# Side-Chain Swaps in a Minibinder for NirD

The target was the nitrite reductase small subunit NirD.

Target sequence: MWQKVATISEIEEGQAKPVDAGGKPVALFKVEGQFYALDNTCPHRGGPLGEGYLKGTEVTCPWHAWTFDVKTGACQGIPGVKQATFPVKIEGDDVLVDV

Starting binder sequence: GAEEEREAVATVRRLIREKGIPPSKERRMVDALHEYRQGYREYGVDLPPEAIGERFFEDFSRVIEHQ

The predicted pose of the binder on its target:
């Protein structure tokens, strides 16, 4: 179900931002002009990925430094750990996430 | 084990000194390293302690400096 989570102007290139998608916590990212979305809850200890540090296509959780590819959800260094991803689309000025 | 933990911590402390991270941040970084390593072990990944310390520092030092 598509949920409006932000407007385009609320997100800058290279920004990570926690957003609410109809009650689901989602981490929203803008990388190279494209938007990506992960489940906000780090699988390690529950840290908020949207409050993390985004460098290139990788976000680092602010609690214990687990790092994920924002396009694929893959956890760096731990095969088989993958954060849930969600489709993102733009309608007018609105950023929507399918949760 | 304990020796691997000490080696990972020593690596991170060395990098803290080399990069000029404030000493007040050391405890938080060392505590976070402990959880970082334990998570890897819980998922069956056992990296050399120096390598995991270096990877952790690279990832987490920017988080610490940006708050």
């Amino acid at each position: 179900m598509w949920q409006k989570v932000a407007t385009i102007s609320e997100i800058e290139e290279g920004q990570a931002k926690p957003v609410d998608a109809g009650g689901k916590p989602v981490a929203l990212f803008k990388v190279e002009g494209q938007f990506y979305a992960l489940d906000n809850t780090c699988p390690h200890r529950g840290g908020p990925l949207g409050e993390g540090y985004l460098k290139g296509t990788e976000v680092t959780c602010p609690w214990h430094a687990w790092t994920f590819d924002v396009k694929t959800g893959a956890c760096q260094g731990i095969p088989g750990v993958k954060q849930a991803t969600f489709p993102v689309k733009i309608e007018g000025d609105d950023v929507l996430v399918d949760v | 084990g304990a020796e691997e933990e000490r080696e990972a911590v020593a690596t991170v402390r060395r990098l803290i000194r080399e990069k000029g991270i404030p000493p007040s941040k050391e405890r938080r970084m060392v505590d976070a390293l402990h959880e970082y390593r334990q998570g890897y072990r819980e998922y069956g990944v056992d990296l050399p302690p120096e390598a995991i310390g270096e990877r952790f520092f690279e990832d987490f030092s920017r988080v610490i400096e940006h708050q």

All structures and changes in binding described here were predicted by computer, and none was measured experimentally.

## Round 1: Arg28Ile

Arg28Ile, in the binder's second helix, lowered predicted affinity. Arginine had hydrogen-bonded to the backbone of target Pro62, which the short, nonpolar isoleucine side chain could not do. It found no lasting contact, and binder Phe60 also lost its packing against target Trp63. The starting design remained the running best.

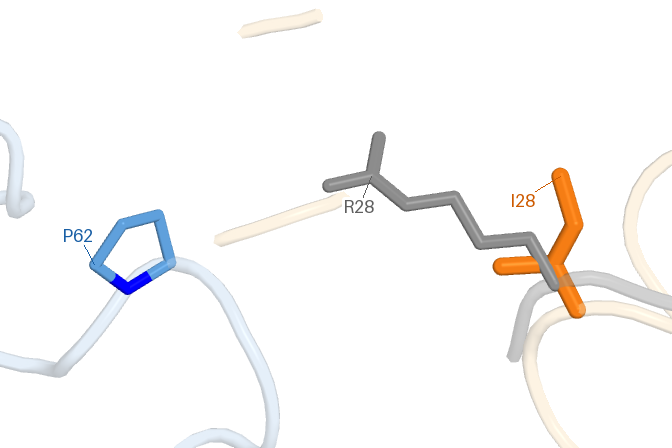
Arg28Ile beside target Pro62, with the old side chain in gray, the new one in orange and the target in blue. Here and below, any dashes link polar atoms that lie close in one sampled model; the description keeps to bonds found in a majority of the models.

## Round 2: Arg62Asn

Arg62Asn, in the binder's third helix, ranked higher and became the running best. Both side chains rested against target Tyr53, but arginine had also placed a positive charge near target Lys55. Neutral asparagine probably relieved that repulsion while preserving the packing.

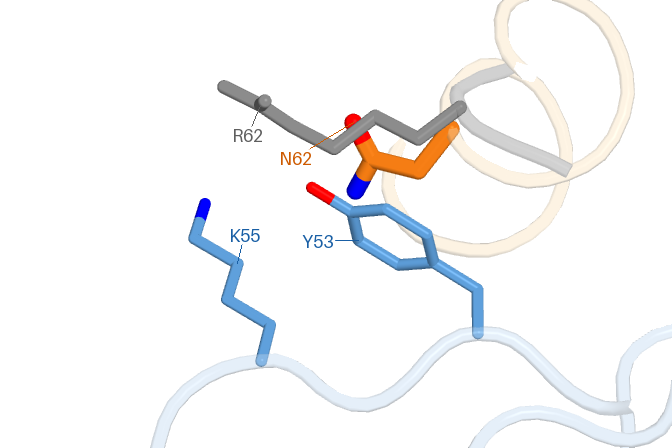
Arg62Asn with target Tyr53 and Lys55.

## Round 3: Asp59Tyr

Asp59Tyr, also in the third helix, brought a predicted gain and was carried forward. Aspartate had hydrogen-bonded to target Thr67, whereas tyrosine lay against both Thr67 and Gln76. Covering this surface with a broad ring was apparently worth more than the hydrogen bond.

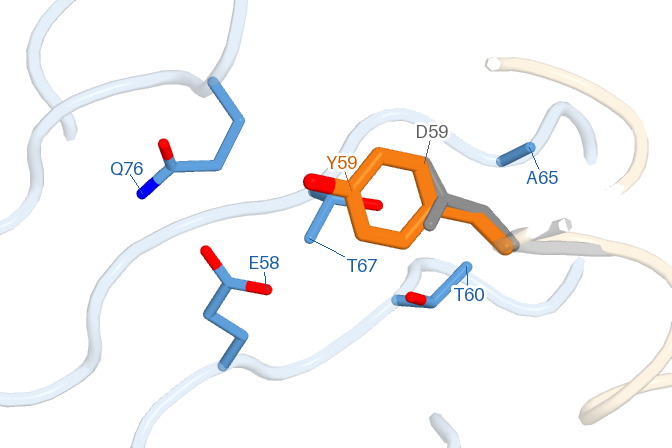
Asp59Tyr among target Glu58, Thr60, Ala65, Thr67 and Gln76.

## Round 4: Asn62Tyr

With Asn62Tyr, predicted affinity decreased sharply, so asparagine stayed. Tyrosine maintained the contact with target Tyr53 and added packing and a hydrogen bond to target Lys55. These contacts did not explain the loss, although the ring may have been too bulky for the site.

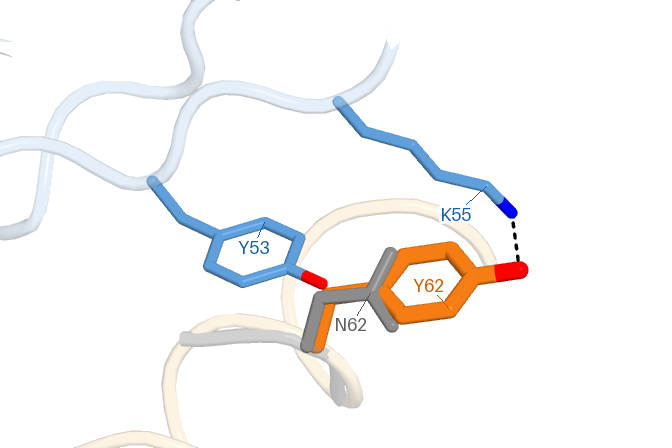
Asn62Tyr next to target Tyr53 and Lys55.

## Round 5: Gln38Asp and Gly39Val

Gln38Asp and Gly39Val, neighbors in the second helix, together ranked lower and were dropped. Binder residue 38 only grazed target Arg45 in either form. Valine at 39 pressed against target Trp66 and Ile78, where glycine had merely brushed Trp66, but binder Val45 lost its contact with Ile78. The new valine may have traded one contact for another, though neither swap was tested alone.

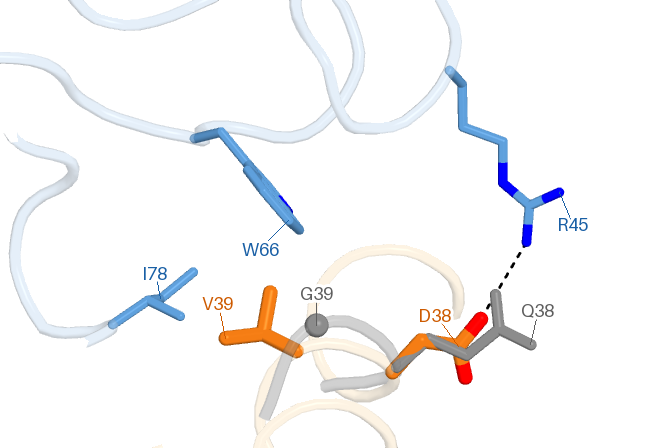
Gln38Asp and Gly39Val with target Arg45, Trp66 and Ile78.

## Round 6: Asn62Lys and His66Arg

Pairing Asn62Lys with His66Arg in the third helix produced a predicted loss, and neither was kept. Both positions touched target Tyr53 before and after. Added positive charge in the neighborhood of target Lys55 was a plausible cause, consistent with round 2, but the contacts themselves showed no difference.

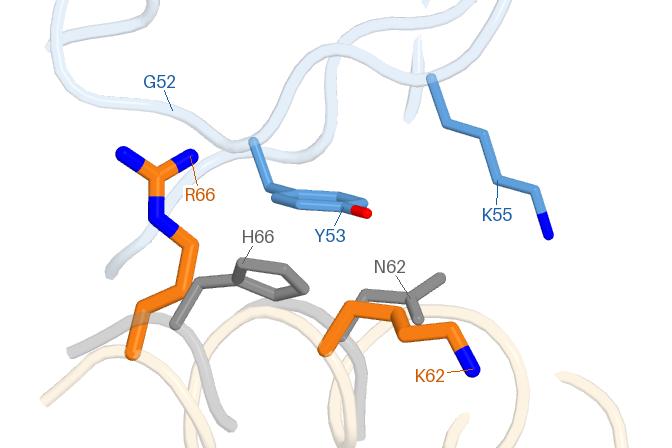
Asn62Lys and His66Arg near target Gly52, Tyr53 and Lys55.

## Round 7: Ala32Gln and Glu35Met

Ala32Gln and Glu35Met, in the second helix, ranked far below the running best. Both original residues had rested on target His64, and Glu35 had also made a backbone hydrogen bond with target His44 and a salt bridge with target Arg45. The variant could not be placed reliably on the target, leaving its contacts unknown and the responsibility of each swap unresolved.

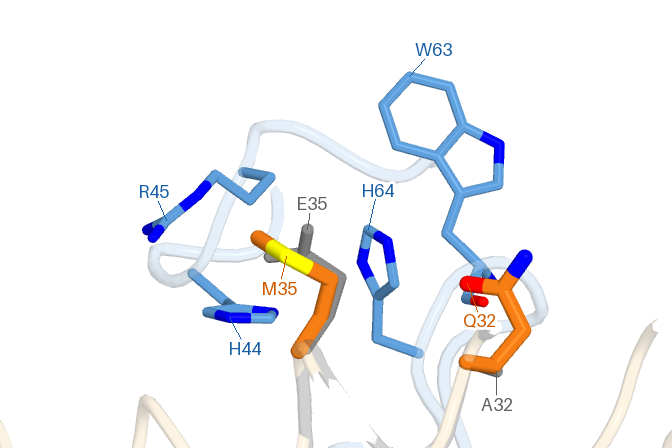
Ala32Gln and Glu35Met with target His44, Arg45, Trp63 and His64.

## Round 8: Ala2Pro

Ala2Pro left predicted affinity essentially unchanged and was not adopted. Neither residue made lasting contact with the target from this spot at the start of the first helix, where proline is generally easy to accommodate.

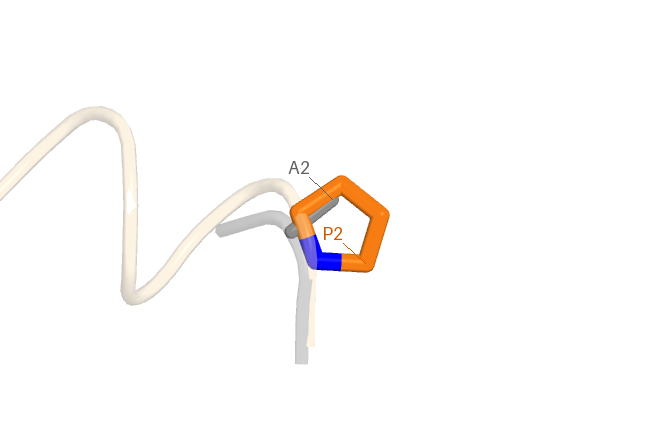
Ala2Pro, with no target residue close enough to be drawn.

## Round 9: Tyr59Gln

Predicted affinity fell with Tyr59Gln, and tyrosine was retained. Glutamine hydrogen-bonded to target Thr60, Thr67 and Gln76 and still packed against Thr67, but gave up the ring's packing on Gln76. As in round 3, aromatic coverage seemed more valuable here than hydrogen bonding, perhaps because polar groups must give up bonds to water to pair with each other.

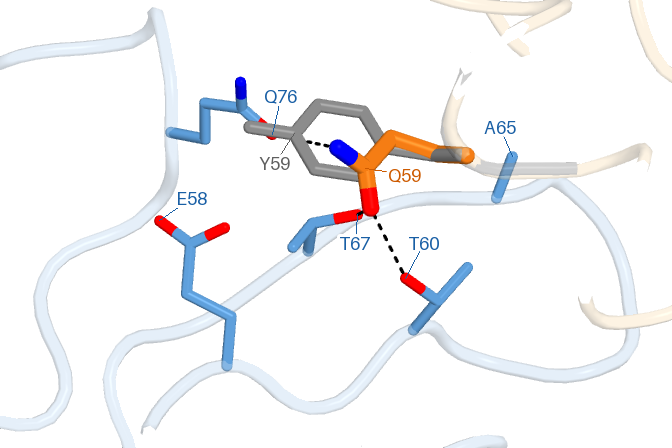
Tyr59Gln among target Glu58, Thr60, Ala65, Thr67 and Gln76.

## Round 10: Asn62Leu and Val63Ser

Asn62Leu with Val63Ser caused a large predicted loss and was discarded. Leucine leaned on target Lys55 instead of Tyr53. Binder Val63 had sat against target Thr60 and Pro62, whereas the smaller, polar serine only skimmed target Tyr53. Losing valine's nonpolar packing was a reasonable explanation, but the leucine could also have contributed.

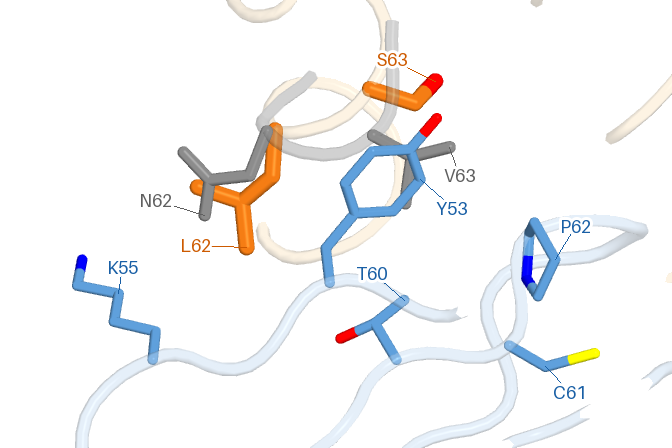
Asn62Leu and Val63Ser with target Tyr53, Lys55, Thr60, Cys61 and Pro62.

## Round 11: Tyr43Trp

Tyr43Trp, in the second helix, ranked about level with the running best, which kept its tyrosine. Both rings covered the same hydrophobic patch of target Trp66, Ile78 and Val81. The patch appeared to accept either aromatic residue without rewarding the larger one.

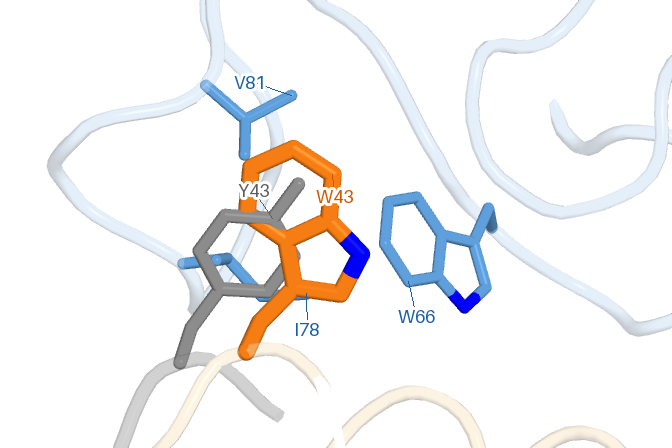
Tyr43Trp against target Trp66, Ile78 and Val81.

## Round 12: Glu35Tyr

Glu35Tyr made no appreciable difference to predicted affinity and was not retained. Tyrosine gave up the backbone hydrogen bond with target His44 and the salt bridge with Arg45, instead packing against target His44, Arg45 and His64. The wider packing may have offset the lost polar interactions.

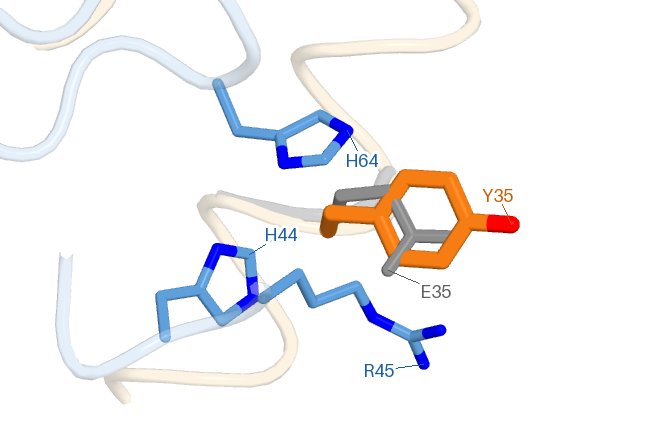
Glu35Tyr with target His44, Arg45 and His64.

## Round 13: Glu35Gln

The ranking also held steady with Glu35Gln, so glutamate stayed. Glutamine preserved the interactions with target His44 and His64 and replaced the salt bridge to target Arg45 with a hydrogen bond. Together with round 12, this suggested that a negative charge was dispensable at binder position 35.

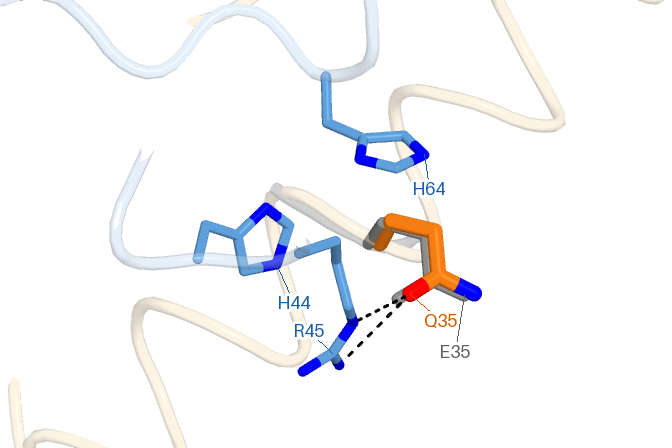
Glu35Gln with target His44, Arg45 and His64.

## Round 14: Glu35Lys

Glu35Lys led to a steep decrease in predicted affinity and was rejected. The modelled binding arrangement was too uncertain to assign contacts. Since glutamate had paired with target Arg45, repulsion between lysine and that arginine was a likely cause: the site had tolerated removal of the charge, but not its reversal.

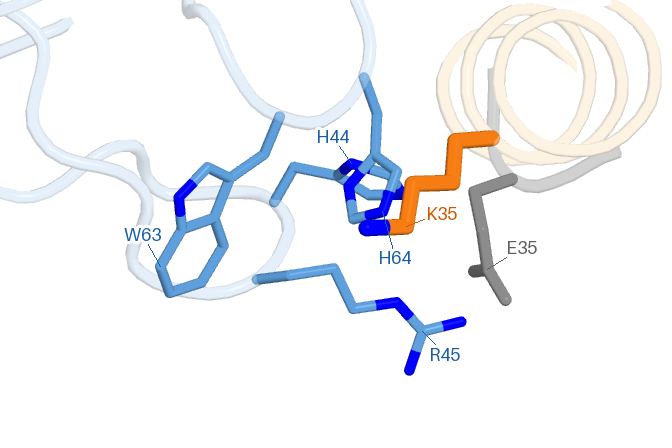
Glu35Lys, laid onto the earlier design's pose, with target His44, Arg45, Trp63 and His64.

## Round 15: Ala32Arg

Ala32Arg ranked much lower, and alanine was kept. Arginine still touched target His64 and added packing and a hydrogen bond to the backbone of target Trp63. However, binder Arg28 lost its bond to target Pro62, and binder Phe60 lost contact with Trp63, as in round 1. The long side chain seemed to disturb its neighbors, and crowding here might also have contributed in round 7.

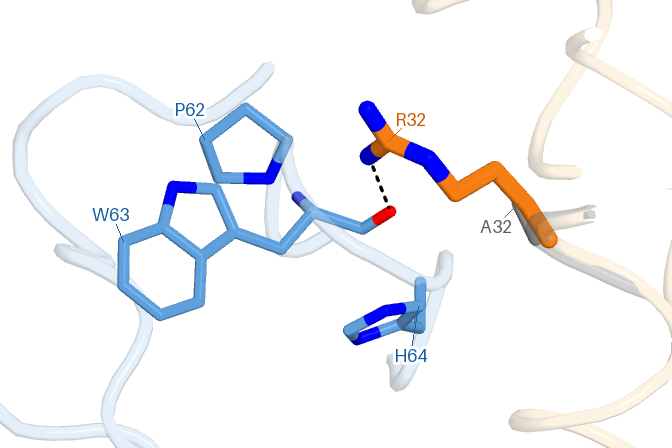
Ala32Arg beside target Pro62, Trp63 and His64.

## Round 16: Glu35Thr and Tyr40Thr

Glu35Thr and Tyr40Thr, both in the second helix, gave a predicted loss and were set aside. Binder Thr35 kept the interactions with target His44 and His64, but packed against target Arg45 without a salt bridge. Binder Tyr40 had only brushed target Gly77 in the running best, while Thr40 rested on target Ile78. Binder Arg55 also gained a hydrogen bond to the Gly77 backbone. These contacts offered no clear reason for the decline, and neither swap was isolated.

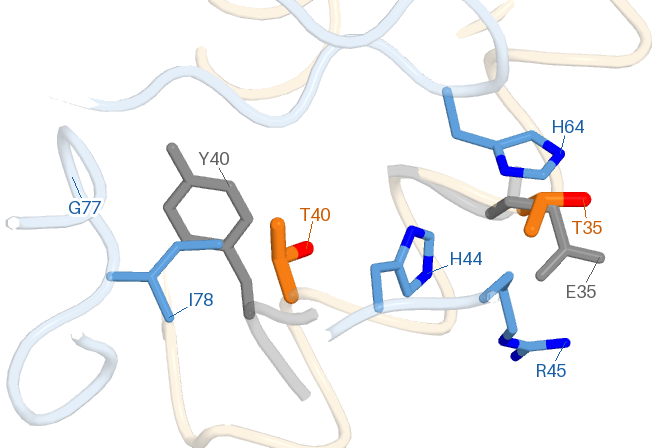
Glu35Thr and Tyr40Thr with target His44, Arg45, His64, Gly77 and Ile78.

## Round 17: Leu47Pro and Gly53Ala

Predicted affinity increased with Leu47Pro and Gly53Ala, and the pair entered the running best. Neither position, in the binder's loop and third helix respectively, had steady contact with the target before or after. Binder Tyr40 nevertheless gained packing against target Trp66 and Gly77 and a hydrogen bond to the Gln76 backbone, while binder Val45 lost contact with target Ile78. Proline restricts a loop and alanine favors a helix more than glycine does, so the pair may have acted through the binder's shape. Neither could be credited individually.

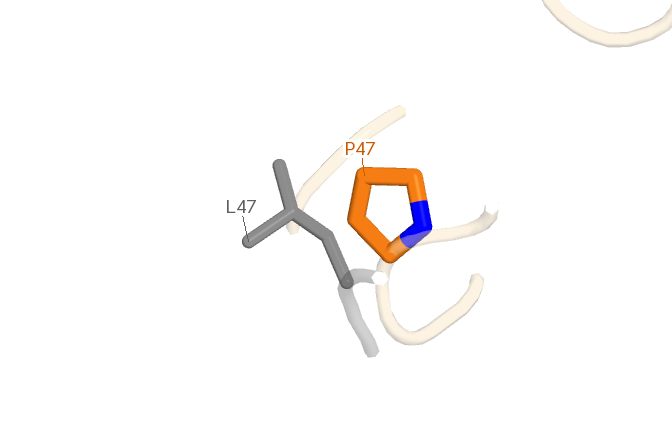
Leu47Pro, with no target residue near enough to be shown.

## The overall best design

The best design carried Leu47Pro, Gly53Ala, Asp59Tyr and Arg62Asn. It ranked far above the start, and its interface was predicted with confidence.

Final binder sequence: GAEEEREAVATVRRLIREKGIPPSKERRMVDALHEYRQGYREYGVDPPPEAIAERFFEYFSNVIEHQ

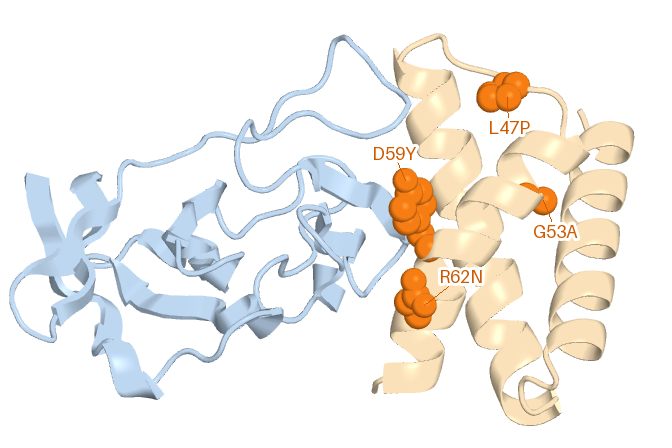
The final complex, with the target in pale blue, the binder in pale orange and the side chains that differ from the start as orange spheres.

## What the predictions favored against NirD

The binder's second and third helices carried the modelled interface. In the second, the predictions favored Arg28 reaching the target's Pro62 backbone and a small residue, Ala32, against target His64. Binder Tyr36, Tyr40 and Tyr43 covered the surface around target Trp66, with tryptophan serving equally well at 43. Binder Glu35 and Glu42 paired with target Arg45, although glutamine or tyrosine could stand in at 35.

In the third helix, the predictions favored an aromatic residue at 59 against target Thr67 and a compact, neutral, polar one at 62 beside target Tyr53. Binder Phe56 and Phe60 packed on target Ala65, Val63 on target Thr60 and Pro62, and His66 on target Tyr53, though none of these was varied alone.

The predictions argued against positive charge facing target Arg45 or Lys55, long or bulky side chains at binder positions 32 and 62, and trading the ring at 59 for hydrogen bonds. Extra contacts did not guarantee a predicted gain, whereas a pair of swaps away from the interface delivered one.